# Nanobody mutations against a DUF1493 family protein

The target was a DUF1493 family protein from Nevskiaceae.

Target sequence: MLKELKDSALSLAFKAFLNEKFKDYGEVLDCEFDTTANRLSLHALLRGESAPVSAAVERYKIKRDVAGAYIVLHELSSSREWLTRLLNALFAGKRYAVPAAVGALL

Starting nanobody, numbered sequentially along the chain: QVQLVETGGGLVQAGGSLRLSCVASGGDFRTLMMGWFRQAPGKERDFVAGIIARSGNTYYQDSVKGRFTISRDNAKNTVYLQMNSLKPEDTAVYYCKADVRDYDARGRIIEVWGRGTLVTVSS

In silico complex, binder last:
Amino acid sequence: MLKELKDSALSLAFKAFLNEKFKDYGEVLDCEFDTTANRLSLHALLRGESAPVSAAVERYKIKRDVAGAYIVLHELSSSREWLTRLLNALFAGKRYAVPAAVGALL
Amino acid sequence: QVQLVETGGGLVQAGGSLRLSCVASGGDFRTLMMGWFRQAPGKERDFVAGIIARSGNTYYQDSVKGRFTISRDNAKNTVYLQMNSLKPEDTAVYYCKADVRDYDARGRIIEVWGRGTLVTVSS
């Protein structure tokens, strides 16, 4: 129950964050954290595209320091092979500051 | 390998209803999302409706909202499109699409398309 509530809260918060930050590029239709498996998945409809895509961070780690919490993305995947290659080229192995609401729940 | 098979297409009078079905089968996979697209003669393939397997959330092109309903059989890899109040402009080949984790391909996410089923709506 606590894990399920936490994962739901993270999913809602992160979906809202992505939709606000990237609203000019598309819409996140659904977002789901699994904090036991350290996996994040989402479905999005990108602007100019006719079909939604499925994408995931297959493995992440959380790092913390005095400045805050960070997420490190180790492996990404998607329903489109070109997008999978792009996501890994752009994001794999890099660390990103997480929003305070997301960081508080991780 | 994962295959999608659409059924339920046909000829129907304007104002009528039709129910499309799509079954995903073959191989070792888990469905992440299923949906319907359509392509009218001379036009690009357009999104119609989609359903996310985990949440059950549904999404629709504006022109079909209130008329079409997508649903999924929880026990099977089957998606349905109930099409009501059909109009001649709904005439198209309807394609099923699925995003799956393909465990025969090391669990990678792939998209799979069906071969389509023709829906003709006459005046």
């Amino acid at each position: 129950m606590l894990k399920e509530l936490k994962d739901s809260a993270l999913s809602l918060a992160f979906k809202a964050f992505l939709n606000e930050k990237f609203k000019d590029y598309g819409e996140v239709l659904d977002c789901e954290f699994d904090t036991t498996a350290n996996r994040l998945s989402l479905h999005a409809l990108l602007r100019g595209e006719s079909a939604p895509v499925s994408a995931a961070v297959e493995r992440y780690k959380i790092k913390r320091d005095v400045a805050g919490a960070y997420i490190v993305l180790h492996e990404l995947s998607s329903s489109r092979e070109w997008l999978t290659r792009l996501l890994n080229a752009l994001f794999a192995g890099k660390r990103y500051a997480v929003p305070a609401a997301v960081g508080a729940l991780l | 390998q994962v295959q999608l098979v659409e059924t339920g297409g046909g000829l129907v009078q304007a104002g009528g209803s039709l129910r499309l079905s799509c079954v995903a089968s073959g191989g070792d996979f888990r469905t992440l999302m299923m949906g319907w697209f359509r392509q009218a003669p001379g036009k690009e393939r357009d999104f119609v409706a989609g359903i996310i397997a985990r949440s059950g959330n549904t999404y629709y092109q504006d022109s079909v909202k209130g008329r079409f309903t997508i649903s999924r059989d929880n026990a099977k890899n089957t998606v349905y499109l109930q099409m009501n109040s059909l109009k001649p402009e709904d005439t198209a080949v309807y394609y099923c699409k699925a995003d799956v984790r393909d465990y025969d391909a090391r669990g990678r996410i792939i998209e799979v398309w069906g071969r389509g089923t023709l829906v003709t709506v006459s005046s």

All structures and changes in binding described here were predicted by computation, and none was measured.

## Leu32→Arg and Ser55→Asn

The Leu32→Arg and Ser55→Asn mutations compromised predicted affinity, and the starting nanobody remained the working design. In CDR1, Leu32 had grazed the target's His43 and Ser54, and arginine made similarly faint contacts with target Glu32, Ser41 and His43. In CDR2, Asn55 turned a light touch on target Asp30 into a hydrogen bond. These contacts did not explain the loss.

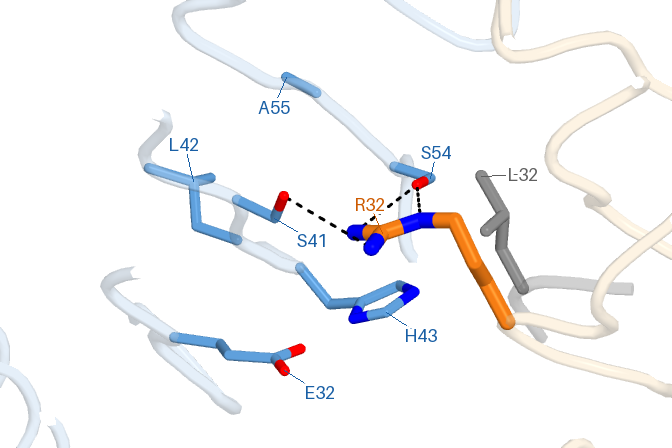
Leu32→Arg near target Glu32, Ser41, His43 and Ser54, with the old side chain gray, the new one orange and target residues blue. These views use one predicted model apiece and draw its polar contacts as dashes; the description keeps to bonds found in a majority of the models.

## Leu32→Ala and Arg54→Asp

Leu32→Ala with Arg54→Asp was highly unfavorable for predicted binding. Arg54, in CDR2, had packed against target Glu32 and formed a salt bridge with it, whereas aspartate set one negative charge beside another. Repulsion was a plausible cause, although Ala32 also gave up leucine's light contacts.

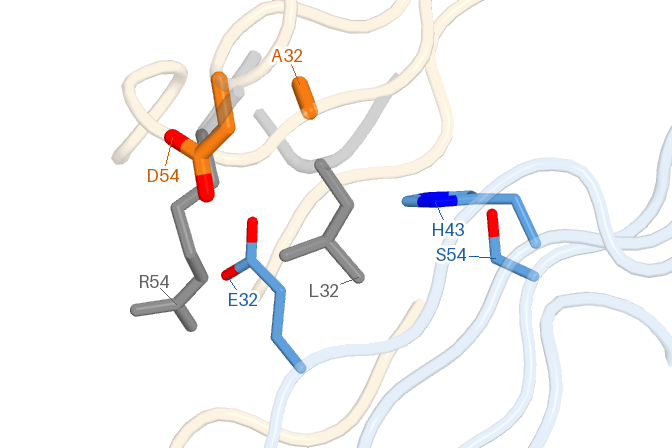
Arg54→Asp and Leu32→Ala with target Glu32, His43 and Ser54.

## Leu32→Phe and Ile52→Trp

Should Leu32→Phe and Ile52→Trp be adopted, the models indicated, the target would be held far more weakly. Ile52, in CDR2, had rested against target Asp30 and His43, and Leu32 had brushed the same histidine. The candidate could not be placed reliably on the target, perhaps because the aromatic rings crowded this patch.

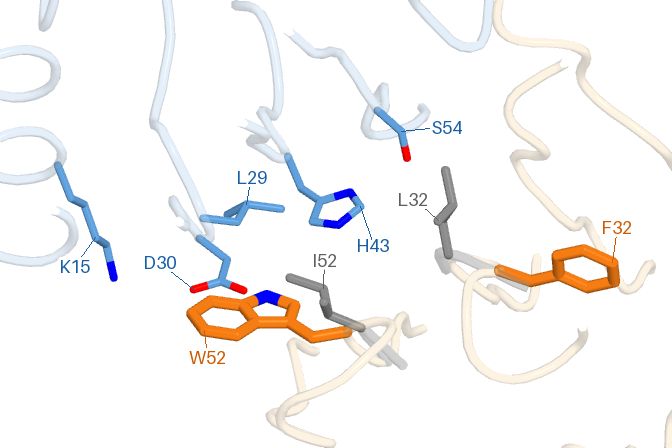
Ile52→Trp and Leu32→Phe laid onto the earlier pose, near target Leu29, Asp30, His43 and Ser54.

## Leu32→Met and Asn57→Leu

The candidate carrying Leu32→Met and Asn57→Leu was predicted to bind more weakly than the working design. Met32 kept no steady contact. Position 57 in CDR2, previously unengaged, now packed against target Leu29, and binder Ile109 gained contact with target Ser54. The added packing brought no net benefit, for reasons the contacts left unclear.

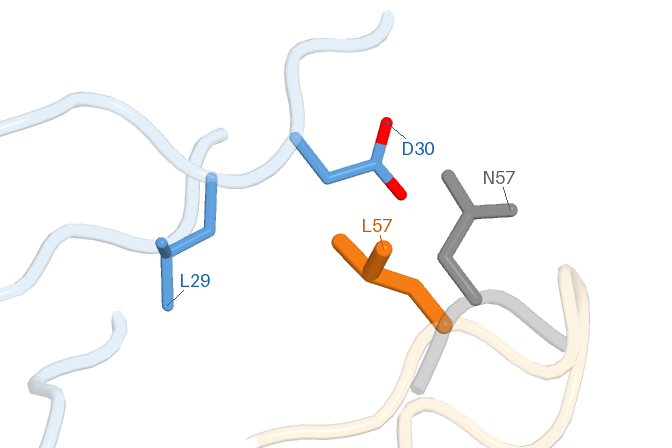
Asn57→Leu beside target Leu29 and Asp30.

## Met33→Ile and Ile52→Gly

Relative to the working design, Met33→Ile with Ile52→Gly probably bound worse, according to the prediction. The pose shifted, and position 33 in CDR1 moved from target Pro52 to target His43. Gly52 only skimmed target Asp30 and Glu32. Removing the isoleucine side chain may have cost support that the rearrangement could not replace.

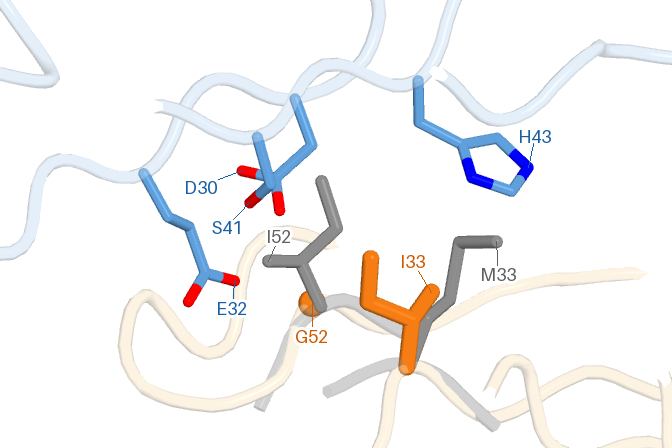
Met33→Ile and Ile52→Gly near target Asp30, Glu32, Ser41 and His43, with the old binder laid onto the new pose.

## Ser55→Trp

Introduced alone, Ser55→Trp was a setback for predicted binding. Serine had scarcely reached target Asp30, while tryptophan both packed against it and hydrogen-bonded to it. As in the Asn55 candidate, a new bond accompanied a poorer result. Shielding a carboxylate from water carries a cost, which may have outweighed the gain.

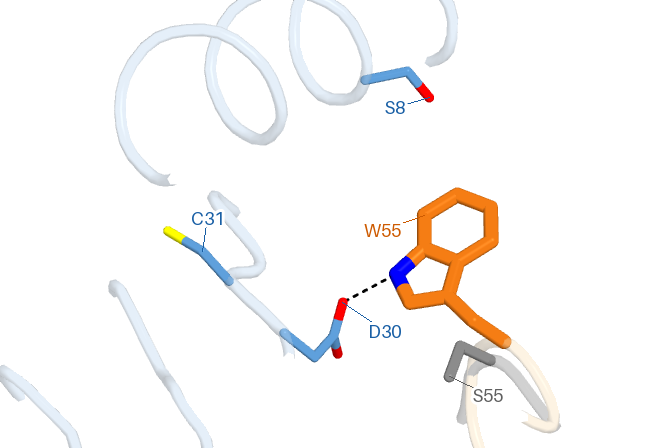
Ser55→Trp with target Ser8, Asp30 and Cys31.

## Arg54→Ala and Glu111→Thr

The Arg54→Ala and Glu111→Thr mutations lowered computed affinity. Two salt bridges disappeared: one from Arg54 to target Glu32, the other from Glu111 in CDR3 to target Arg80. The replacements lay only lightly against target Asp30 and Ser79, respectively. Lost charge pairing was the likely explanation, though the two costs could not be separated.

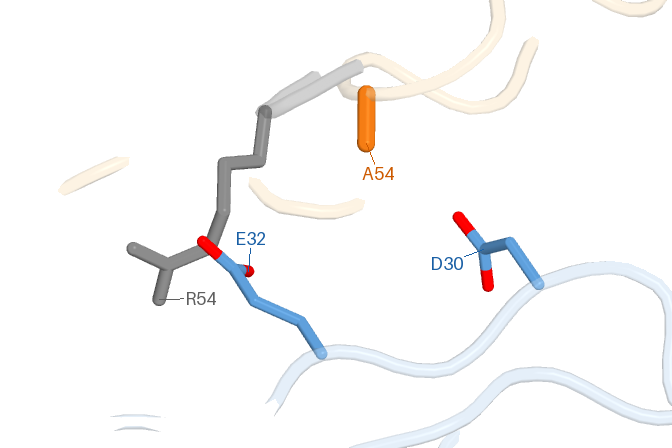
Arg54→Ala near target Asp30 and Glu32.

## Lys97→Ile and Ile109→Tyr

Lys97→Ile with Ile109→Tyr, both in CDR3, was very unfavorable for modelled binding. Lys97 had been in marginal contact with target Pro52, and Ile109 had sat against target Ser78 and Ser79. No dependable pose emerged. Tyrosine may have been too large for that site, but the lysine substitution could also have contributed.

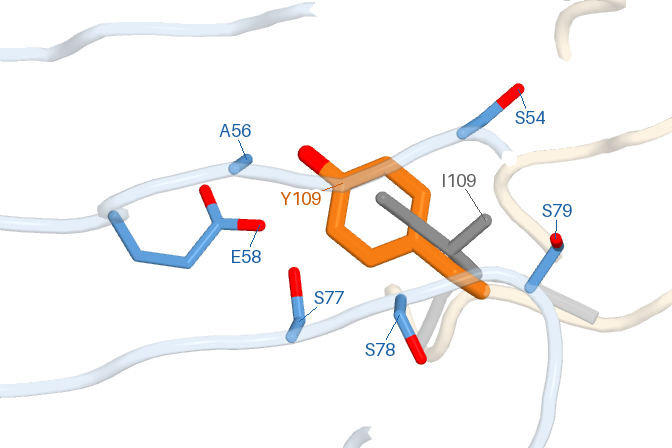
Ile109→Tyr laid onto the earlier pose, near target Ser54, Ser77, Ser78 and Ser79.

## Ile52→Met and Tyr59→Asp

With Ile52→Met and Tyr59→Asp adopted, the target was expected to be held much more weakly. These CDR2 residues had covered adjoining spots, Ile52 on target Asp30 and His43, and Tyr59 on target Leu29. The candidate's placement was uncertain. Aspartate is a poor partner for leucine, and flexible methionine may have fitted less well than branched isoleucine.

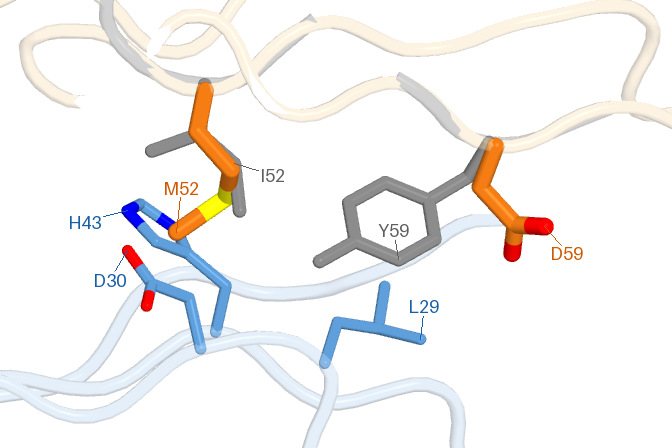
Ile52→Met and Tyr59→Asp laid onto the earlier pose, with target Leu29, Asp30 and His43.

## Ser55→Thr and Arg108→His

The candidate carrying Ser55→Thr and Arg108→His was predicted to bind more strongly than the working design, and replaced it. Threonine, just one methyl group larger than serine, packed against target Asp30. In CDR3, Arg108 had lacked a steady partner, but histidine lay against target Glu58 and hydrogen-bonded to target Glu75. Its compact ring may have suited this acidic patch better than a long, mobile chain, although either mutation could have supplied the gain.

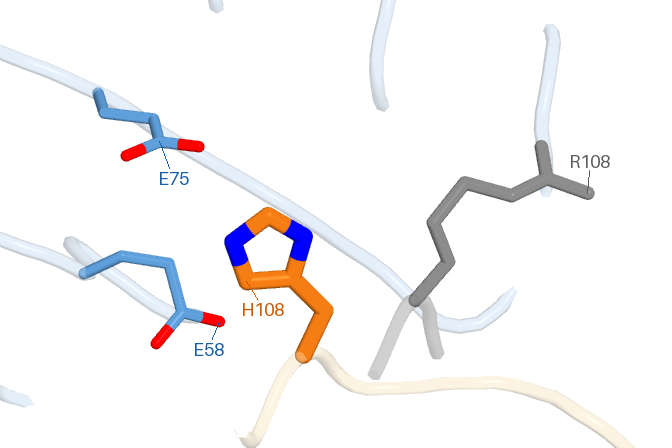
Arg108→His with target Glu58 and Glu75.

## Arg101→Tyr

Relative to the new working design, Arg101→Tyr was computed to be a poorer binder. Arg101, in CDR3, had formed a salt bridge with target Glu58 while packing against target Arg39. Tyrosine kept the packing and removed the like-charge pairing, but lost the bridge. The attraction to the glutamate apparently mattered more than the nearby repulsion.

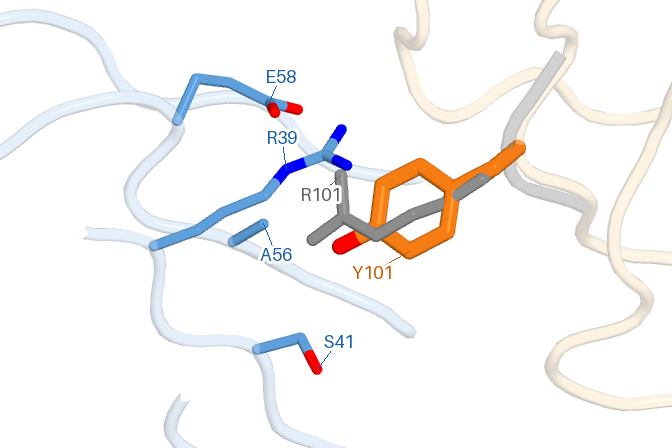
Arg101→Tyr among target Arg39, Ser41, Ala56 and Glu58.

## Tyr59→Gly

Introduced into this binder, Tyr59→Gly was a severe setback for predicted binding. Glycine removed the ring that had lain on target Leu29, and the complex could no longer be modelled with confidence. This single mutation suggested that the position needed a side chain, either to cover nonpolar surface or to steady the binder's backbone.

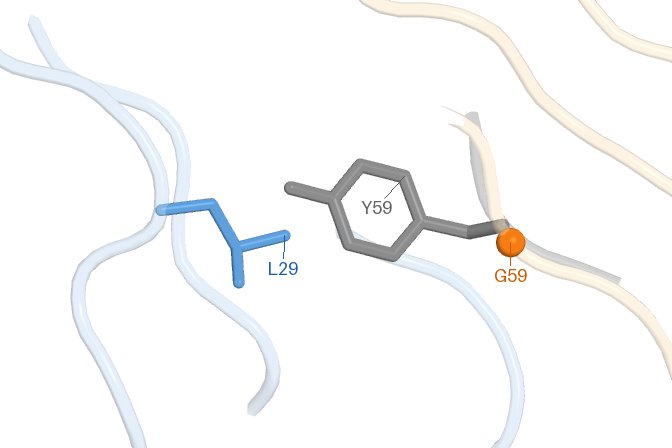
Tyr59→Gly beside target Leu29.

## Leu32→Ala and Arg101→Pro

The Leu32→Ala and Arg101→Pro mutations sharply reduced predicted affinity. Neither new residue kept a steady contact, so the bridge to target Glu58 was gone. Elsewhere, binder Arg30, Asp99 and His108 lost their polar links to target Glu32, Ser79 and Glu75, respectively. New contacts from binder Met33 and Arg54 did not compensate. The spread of the losses suggested that proline had distorted CDR3.

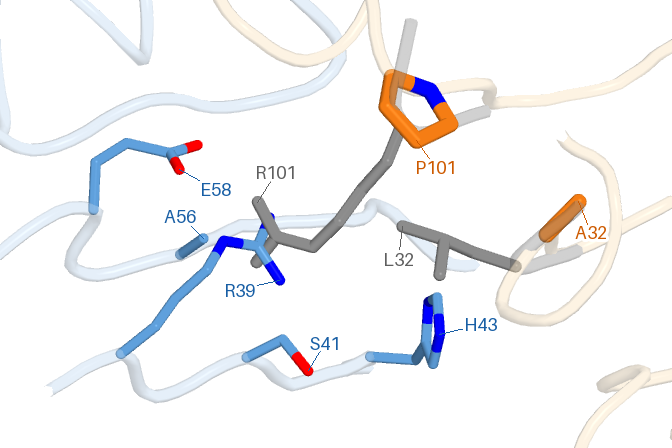
Arg101→Pro and Leu32→Ala with target Arg39, Ser41, His43, Ala56 and Glu58.

## Tyr59→Val and Gly107→Lys

Tyr59→Val with Gly107→Lys was favorable for predicted binding, and both were carried forward. Valine packed against target Pro52 instead of Leu29, while binder Asn57 gained a hydrogen bond to the backbone of target Leu29. A smaller nonpolar group may have let CDR2 settle differently. Lys107, in CDR3, only brushed target Glu58, much as glycine had, though its charge might have helped. Neither mutation was tested alone.

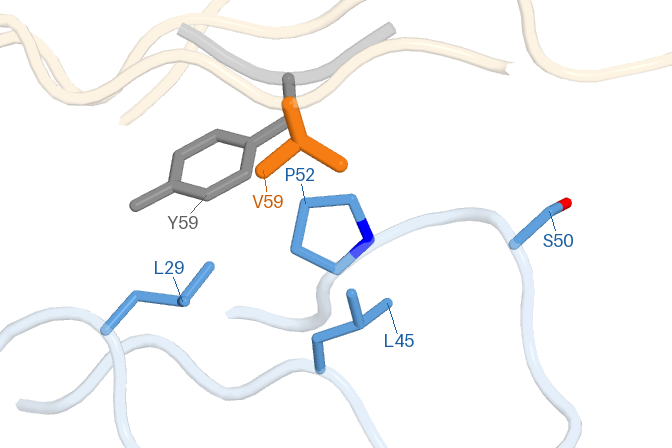
Tyr59→Val near target Leu29, Leu45, Ser50 and Pro52.

## Arg54→Met

Should Arg54→Met be adopted, the prediction ran, the target would be held far more loosely. In the working design, Arg54 now formed a salt bridge with target Asp30, hydrogen-bonded to the backbone of target Cys31 and packed against target Glu32. Methionine lay against both acidic residues but made neither polar interaction, and binder Met33 lost contact with target Val53. Arginine's charged, hydrogen-bonding tip therefore seemed more important than its length.

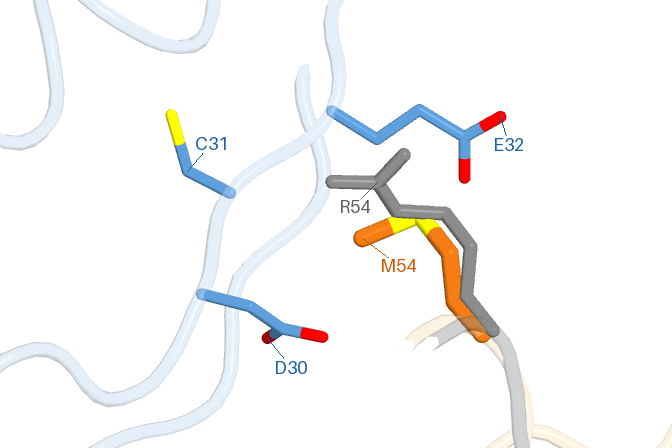
Arg54→Met with target Asp30, Cys31 and Glu32.

## Arg30→Lys and Arg101→Gln

The candidate carrying Arg30→Lys and Arg101→Gln was expected to bind more weakly than the working design. In CDR1, lysine kept the positive charge but not the salt bridge to target Glu32. Gln101 exchanged the bridge to target Glu58 for a hydrogen bond to target Arg39, and binder Met33 again left target Val53. One neutral bond was probably too little to repay these losses.

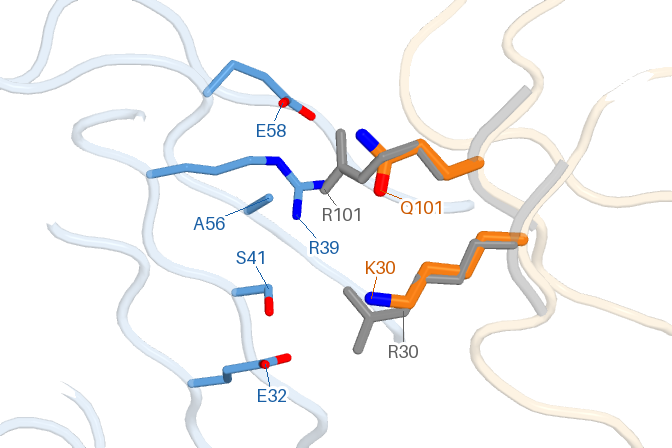
Arg101→Gln and Arg30→Lys with target Glu32, Arg39, Ser41, Ala56 and Glu58.

## Met33→Glu and Arg101→Ile

Relative to the working design, Met33→Glu with Arg101→Ile was predicted to bind far worse. Met33 had covered target Pro52 and Val53, a nonpolar surface ill suited to a carboxylate, and isoleucine could not reproduce arginine's bridge to target Glu58. Either mismatch might have explained why no credible pose was found.

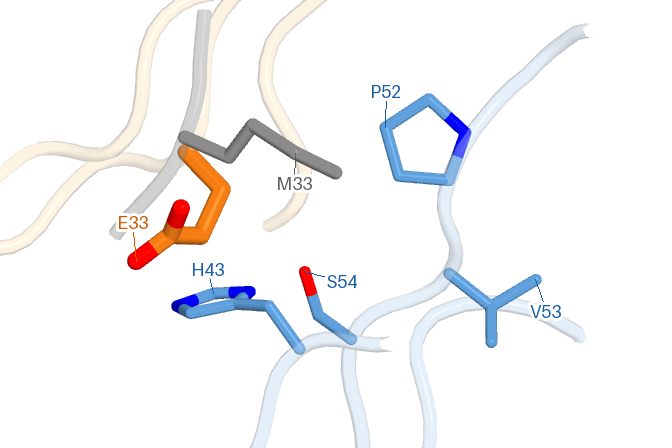
Met33→Glu laid onto the earlier pose, near target His43, Pro52, Val53 and Ser54.

## Ala105→Ser

Introduced into this binder, Ala105→Ser was an improvement for predicted binding and joined the working design. Neither residue at this CDR3 position touched the target steadily, and binder Ile109 even lost its packing against target Ser54. The contacts did not account for the gain, and an effect on loop shape remained conjecture.

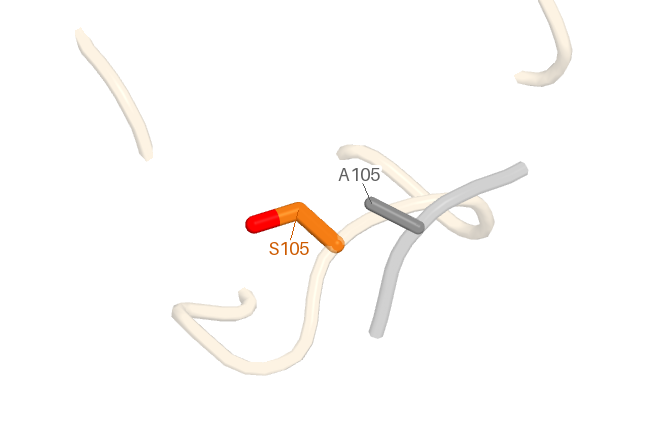
Ala105→Ser, with no target residue close enough to be drawn.

## Arg54→His and Ile109→Tyr

The Arg54→His and Ile109→Tyr mutations greatly compromised predicted affinity. The candidate had no trustworthy pose. Histidine, shorter and mostly uncharged, was unlikely to sustain arginine's network with target Asp30, Cys31 and Glu32. Tyrosine again displaced a compact isoleucine, here from target Ala55, Ser78 and Ser79, but its own effect was never isolated.

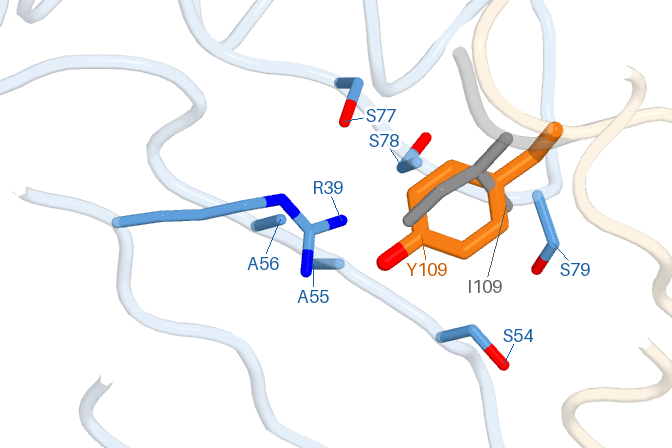
Ile109→Tyr near target Ser54, Ala55, Ser77, Ser78 and Ser79.

## The resulting design and the target's preferences

The best design carried Ser55→Thr, Tyr59→Val, Ala105→Ser, Gly107→Lys and Arg108→His. It had a confidently modelled interface and was predicted to bind far better than the starting nanobody.

Final sequence: QVQLVETGGGLVQAGGSLRLSCVASGGDFRTLMMGWFRQAPGKERDFVAGIIARTGNTVYQDSVKGRFTISRDNAKNTVYLQMNSLKPEDTAVYYCKADVRDYDSRKHIIEVWGRGTLVTVSS

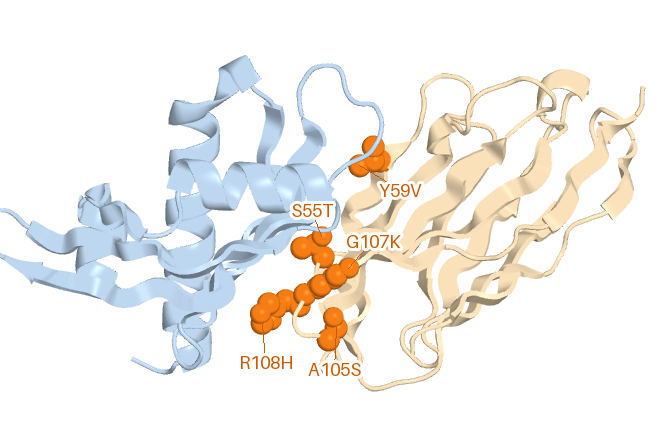
The whole final complex, with the target pale blue, the binder pale orange and side chains that differ from the start as orange spheres.

The predictions favored arginines facing the target's acidic residues: binder Arg54 at Asp30, Arg101 at Glu58 and, less certainly, Arg30 at Glu32. Single mutations supported the first two. Further polar contacts came from binder His108 to target Glu75, Asn57 to the target Leu29 backbone, and Asp99, which was never varied, to target Ser54 and Ser79.

For packing, the predictions favored nonpolar side chains of moderate size at binder Met33, Ile52, Val59 and Ile109, with a small threonine at 55, although most of this evidence came from paired mutations. The unaltered framework residues Phe37 and Phe47 covered the target loop from Ser50 to Pro52.

The predictions argued against removing the charge at binder positions 54 or 101, placing glycine at 59 or putting tryptophan at 55. More tentatively, they discouraged acids at 33 or 59, large rings at 52 or 109, and replacing Leu32. An extra hydrogen bond or packing contact did not by itself signal better predicted binding.